Client: My target is a Uma2 family endonuclease, with this sequence: MGLPMGEDNMVTTMALTERDLLKVQAAYPEYRIELRDGKVVVMSPSGSLSEVVAVNLLTSLNIFVRERRLGFCTGSGGGFHLPNGDIVAPDVTFTSRERMREAQPGFAHAVPDLAVEVKSPSDRISELEEKLAMLRELGAQATLLVDPESRTVLLNLVGEQRRTLQNGDVIELPDVLPGWSMPVEDLWPQSL

My starting design is a 64-residue minibinder: DLEAIIAAARKAEKVVPLSDDSDFEIALVPIDDPDDDDYEYIYAVIEDKDGKFTIFPASPTRKR

Structure prediction before any mutation:
Amino acid sequence: MGLPMGEDNMVTTMALTERDLLKVQAAYPEYRIELRDGKVVVMSPSGSLSEVVAVNLLTSLNIFVRERRLGFCTGSGGGFHLPNGDIVAPDVTFTSRERMREAQPGFAHAVPDLAVEVKSPSDRISELEEKLAMLRELGAQATLLVDPESRTVLLNLVGEQRRTLQNGDVIELPDVLPGWSMPVEDLWPQSL
Amino acid sequence: DLEAIIAAARKAEKVVPLSDDSDFEIALVPIDDPDDDDYEYIYAVIEDKDGKFTIFPASPTRKR
């Protein structure tokens, strides 16, 4: 009769490794591929707007982090093999030297201290929020959900009530990166 | 729509063997959404050595 639809958790959990995901990603460079809750999750690439925003944030973070030898930043190509078995690649991360001593050839086996998602039109906010919430549950100290269309940032600092930031506000991460800050309006693409 | 996904998986030219050998293969298959010109659904389809398919209902990454 038809194919079974309900067996993916058992097969996926037992069969898929990070080596498998690397093979699938290499075969399908047009997609972004993660492993979440034993399931293969396929996503469209981000558009240029969200990529420029991610690069602006990543540049600011990486200059600060490198100058002070605090750890490593990664962009959307950096996969994380998390303690719950998930393999995700947030758009921007920072991982402290206490959590990751060396950049690795494969996926990082750590929870980033900061994880950031930059929303594109193909994303659903609720799915991005669930991904970031899972990362906070696993030990991320801060998360940002950046929305270039509305020009807002949803900031979650563990132990604090979440905040929505907008132009005129400044992003600060006092427990993760004390002394670093970035005005929200510096995230958006400059007029040329 | 299951019928279309299986047919697309059987015709897929990109088939990725899973780690242990060629006992399991995975293909990513795009299926058009006739109601949305800008989005499609991407399904992950695994075929085992017995010819049994498992289809992951990919979370939509596309807006309607």

How does it sit on the target?

Consultant: The structures and outcomes I describe are all predictions from a model, with no experiment behind them. Binder L28, on the first strand, lies in a hydrophobic patch of target V24, Y28, Y31, I33 and V42. From the second strand, binder I42 meets target Y31 and V42, and binder A44 rests on target V40.

A binder loop follows the target's helix. Its K14 forms a salt bridge with target E30 and hydrogen bonds with target A27 and Y28, its V16 and L18 supply packing, and its S19 hydrogen-bonds to target D20.

Client: The first candidate has V to W at position 16, I to V at position 55 and T to W at position 61. How does it fare?

Consultant: It is predicted to be deleterious, so the starting design remains the current lead. Binder V16 normally sits against target K23 and V24, binder T61 grazes target V42, M43 and S44, and binder I55 has no stable contact. The candidate cannot be placed reliably on the target. A bulky tryptophan may crowd the interface, but the three effects cannot be separated.

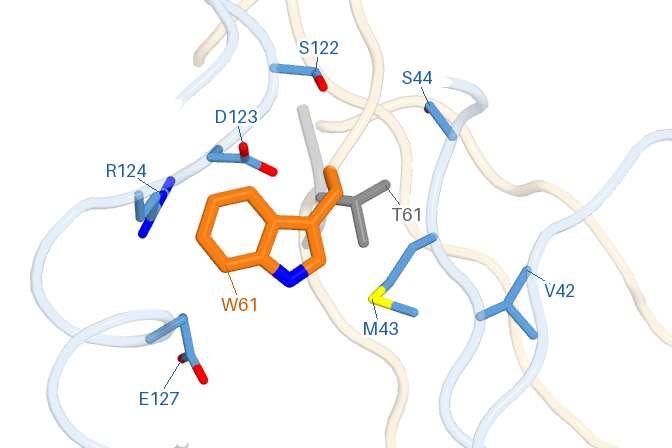
T to W at binder position 61, with the old side chain gray, the new one orange and target residues, including V42, M43 and S44, blue. The close-ups each come from a single predicted structure, whose polar contacts are dashed; the text follows the consensus of the predictions, so the two can differ.

Client: What about A to P at position 58?

Consultant: The prediction is neutral, and the change is not kept. Neither residue makes a lasting target contact from this loop, which seems to tolerate proline's restricted backbone.

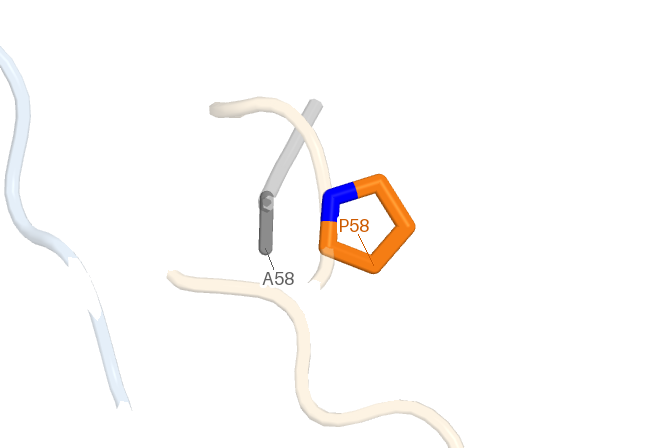
A to P at binder position 58, with no target residue near enough to draw.

Client: And I to P at position 31, F to L at position 53 and P to V at position 60?

Consultant: Together they are predicted to be deleterious. In the current lead, binder F53 leans on target L3, binder P60 brushes target R124, and binder I31 has no regular partner. No dependable binding arrangement emerges afterward. Proline lacks the backbone NH used in strand pairing, so it might disturb the binder's first strand.

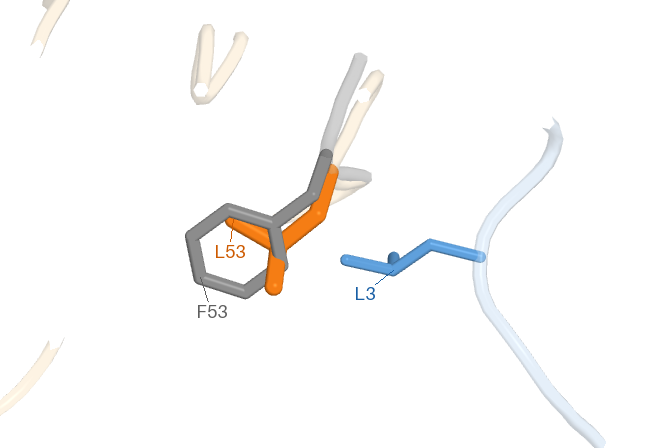
F to L at binder position 53 beside target L3, with the candidate overlaid on the earlier pose.

Client: What does F to Y at position 53 do alone?

Consultant: It is predicted to be neutral. This third-strand residue loses its contact with target L3, while a salt bridge appears elsewhere, between binder D20 and target R19. The two may offset each other, or neither may matter much.

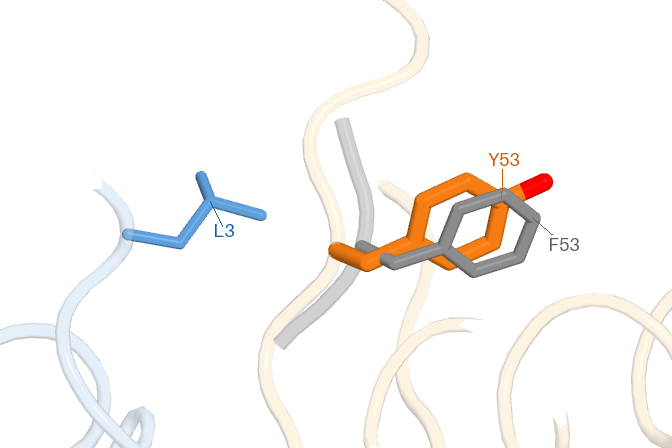
F to Y at binder position 53, shown with target L3.

Client: How about R to P at position 62?

Consultant: That comes out neutral in the predictions. Both residues only skim target S44 from the fourth strand, suggesting that arginine's charge adds little here. The binder shifts and its D20 pairs with target R19, without a clear advantage.

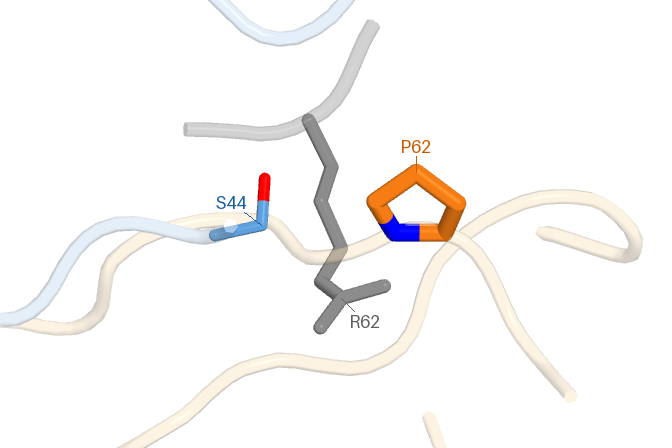
R to P at binder position 62 near target S44, with the old binder overlaid on the new pose.

Client: What happens with L to A at position 28?

Consultant: This change is predicted to be deleterious. Binder L28 fills the patch around target V24, Y28, Y31, I33 and V42, and its backbone hydrogen-bonds to target Y28. With alanine, the binder's placement becomes uncertain. Since nothing else changes, the leucine evidently matters, probably because a methyl group cannot cover that hydrophobic surface.

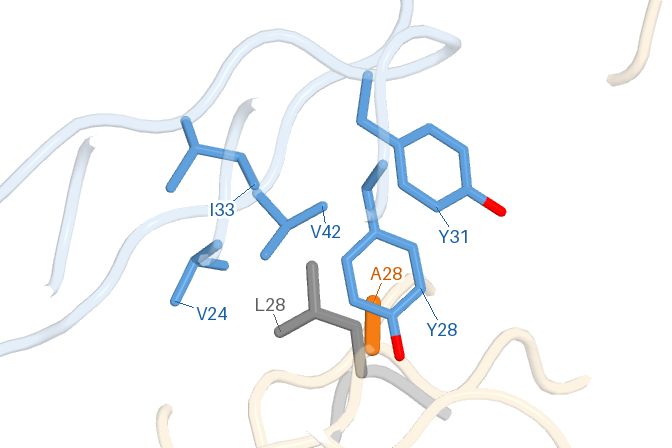
L to A at binder position 28 among target V24, Y28, Y31, I33 and V42.

Client: And S to T at position 59?

Consultant: A neutral effect is predicted. Binder S59, on the fourth strand, hydrogen-bonds to target E127, whereas threonine hardly reaches it despite also carrying a hydroxyl. That bond appears dispensable.

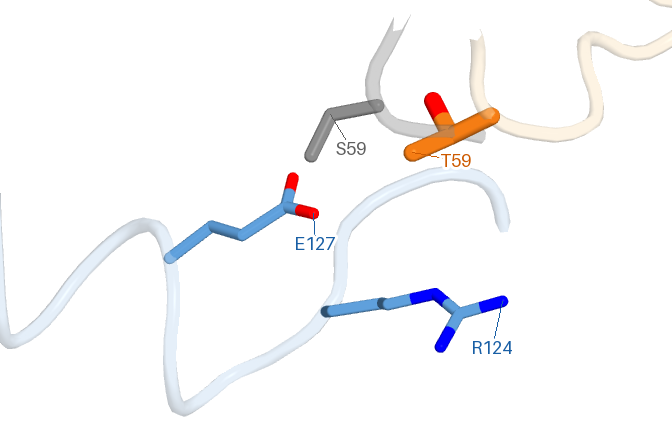
S to T at binder position 59 near target R124 and E127, with the old binder overlaid on the new pose.

Client: Suppose we combine V to Q at position 16, I to M at position 42 and K to W at position 52.

Consultant: The combination is predicted to be strongly deleterious, with no trustworthy placement on the target. It replaces two compact hydrophobic residues, binder V16 against target K23 and V24, and binder I42 against target Y31 and V42. Polar glutamine and flexible methionine may fit those surfaces poorly. Binder K52 has no stable contact, though its replacement could also contribute.

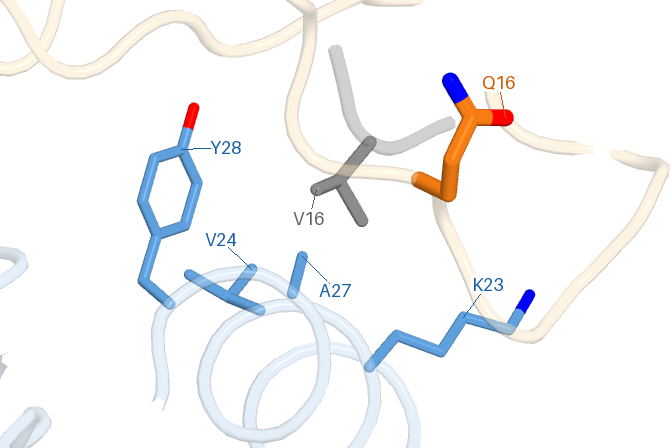
V to Q at binder position 16, overlaid on the earlier pose, with target K23, V24, A27 and Y28.

Client: What of P to R at position 17, P to R at position 60 and K to W at position 63?

Consultant: This candidate is predicted to be neutral. Binder position 17 grazes target K23 either way, position 60 trades a faint contact with target R124 for one with S122, and position 63 stays unengaged. Such marginal sites may accept very different side chains. Binder D20 gains the bridge to target R19 and binder S59 bonds to the backbone of target V42, yet the starting design stays the current lead.

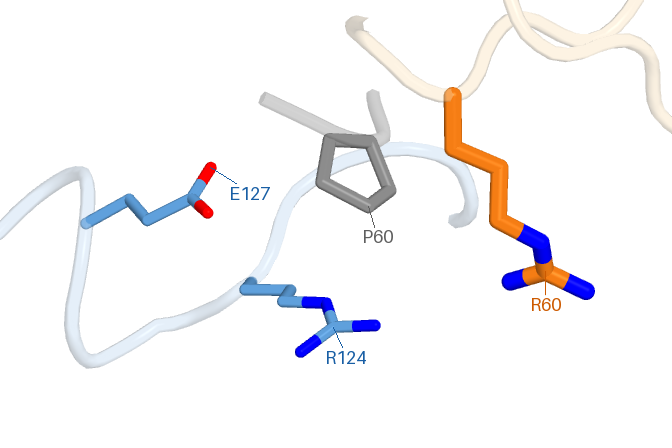
P to R at binder position 60, shown with target R124 and E127.

Client: How do I to V at position 6, L to A at position 18 and T to P at position 54 fare?

Consultant: They are predicted to be highly deleterious, and the complex is no longer well defined. Binder I6, in the helix, ordinarily touches target L3, and binder L18 lies against target L16 and D20. Shortening both may remove useful packing. Binder T54 has no lasting contact, but proline could disrupt its strand.

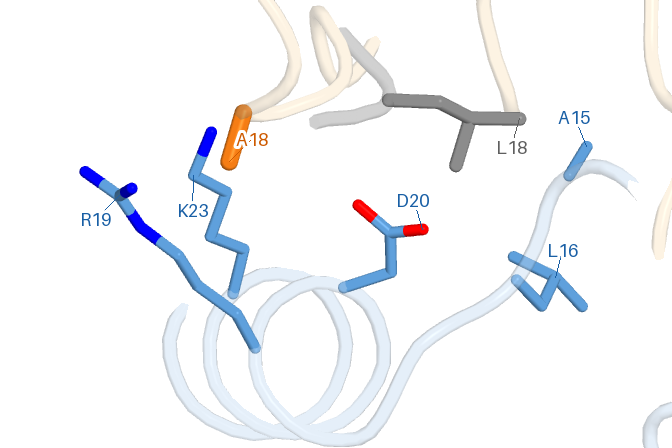
L to A at binder position 18, overlaid on the earlier pose, near target L16, R19, D20 and K23.

Client: And L to E at position 18, A to L at position 44 and R to E at position 62?

Consultant: The predicted effect is strongly deleterious, leaving no reliable pose to inspect. Glutamate at binder position 18 would bring a negative charge beside target L16 and the acidic D20. Leucine may be too large where binder A44 meets target V40. Binder R62 only skims target S44 and tolerates proline, so it seems a less likely cause.

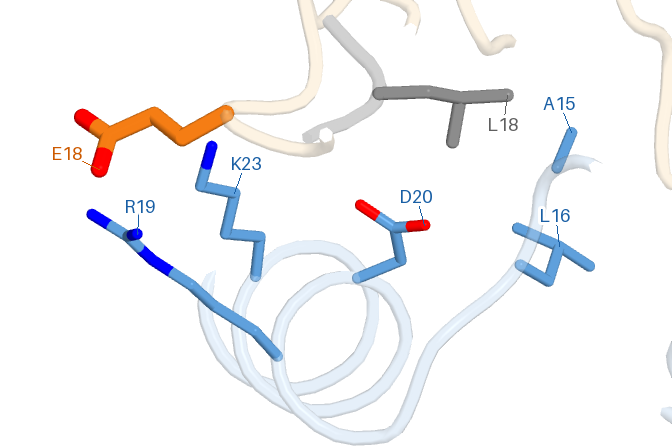
L to E at binder position 18, overlaid on the earlier pose, near target L16, R19, D20 and K23.

Client: What about T to L at position 61?

Consultant: It is predicted to be beneficial, and this candidate becomes the current lead. Threonine only brushes target V42, M43 and S44, while leucine settles against target Y31, V42 and M43. Its longer, nonpolar side chain plausibly extends the hydrophobic interface to the binder's fourth strand. The earlier tryptophan may be too big, though its companion changes obscure that.

Binder S59 also now rests on target V42 and bonds to its backbone, and binder D20 pairs with target R19. Both polar interactions occur in a neutral candidate too, so packing is the likelier explanation.

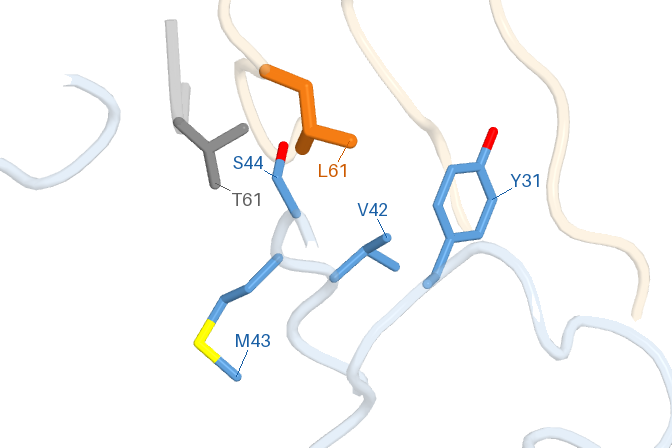
T to L at binder position 61 with target Y31, V42, M43 and S44, the old binder overlaid on the new pose.

Client: On that background, what do V to I at position 16, A to V at position 27 and L to V at position 28 do?

Consultant: They are predicted to be severely deleterious, with no convincing placement of the binder. In the current lead, binder V16 meets target K23 and V24, binder A27 grazes target Y28, and binder L28 covers target V24, Y28, Y31 and V42. Valine may be too short to replace that leucine, consistent with the alanine result, but added bulk at the other two positions could also matter.

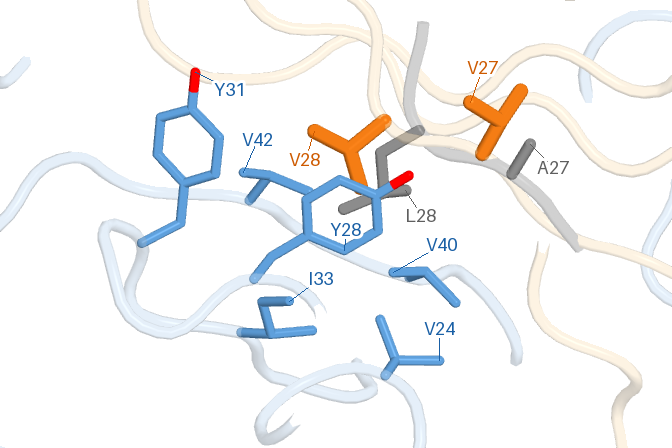
L to V at binder position 28 and A to V at position 27, with target residues including V24, Y28, Y31 and V42.

Client: What happens with L to R at position 2, F to Q at position 56 and R to P at position 62?

Consultant: The set is predicted to be beneficial, and all three join L61 in the current lead. In its loop, binder F56 lies against target L16, K39 and V40. Glutamine keeps the K39 contact and hydrogen-bonds to the backbone of target G38 and V40. An amide can satisfy exposed backbone groups as a phenyl ring cannot, which may explain the gain, although no candidate isolates it. Binder position 2 has no stable contact either way, and position 62 rests on target S122 before and after.

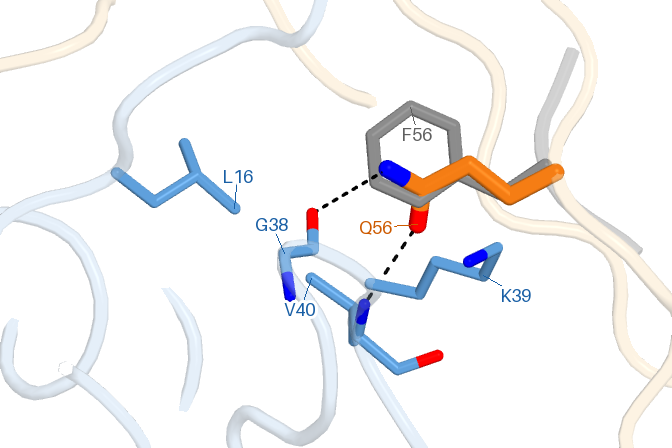
F to Q at binder position 56 beside target L16, G38, K39 and V40.

Client: And A to R at position 27, K to N at position 52 and A to P at position 58?

Consultant: A beneficial effect is predicted, so these are carried forward. Binder position 27 still only grazes target Y28, and positions 52 and 58 remain without lasting contacts. Proline at 58 is neutral alone in the starting design, and the contacts do not explain this gain.

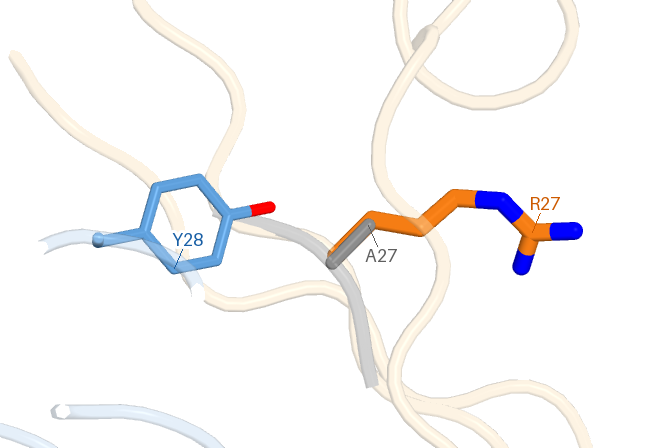
A to R at binder position 27 next to target Y28.

Client: Which design is best overall?

Consultant: That last candidate, which is predicted to be far better than the start and has a confidently modelled interface. It carries R2, R27, N52, Q56, P58, L61 and P62: DREAIIAAARKAEKVVPLSDDSDFEIRLVPIDDPDDDDYEYIYAVIEDKDGNFTIQPPSPLPKR

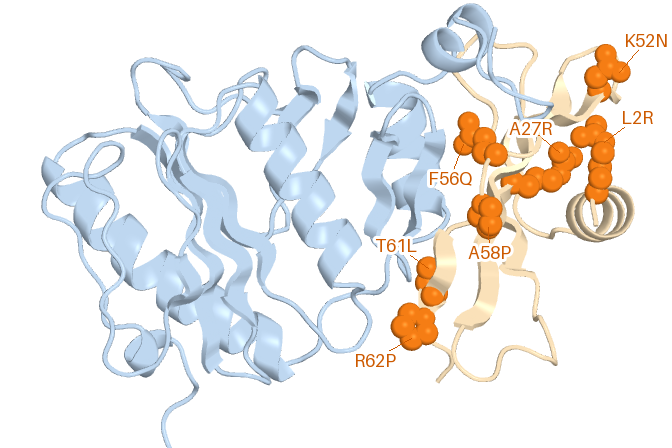
The whole final complex, with the target pale blue, the binder pale orange and side chains that differ from the start as orange spheres.

Client: So what does this target want from a binder?

Consultant: The predictions favor hydrophobic coverage of target V24, Y28, Y31, V42 and M43 by binder L28, I42 and L61. The two leucines have the clearest support, from single changes. Around them, the favored design keeps compact V16 and nonpolar L18 against the target's helix, and small A44 against target V40.

They also favor polar partners around that core: binder K14 for target E30, binder S19 for target D20, and binder D20 for target R19 and K23. Binder Q56 and S59 hydrogen-bond to the target's backbone at G38, V40 and V42.

The predictions argue against shrinking binder L28. More tentatively, because those changes come in groups, they disfavor bulky or polar residues at binder position 16, small or acidic ones at 18, methionine at 42, a larger residue at 44, and proline at strand positions 31 and 54.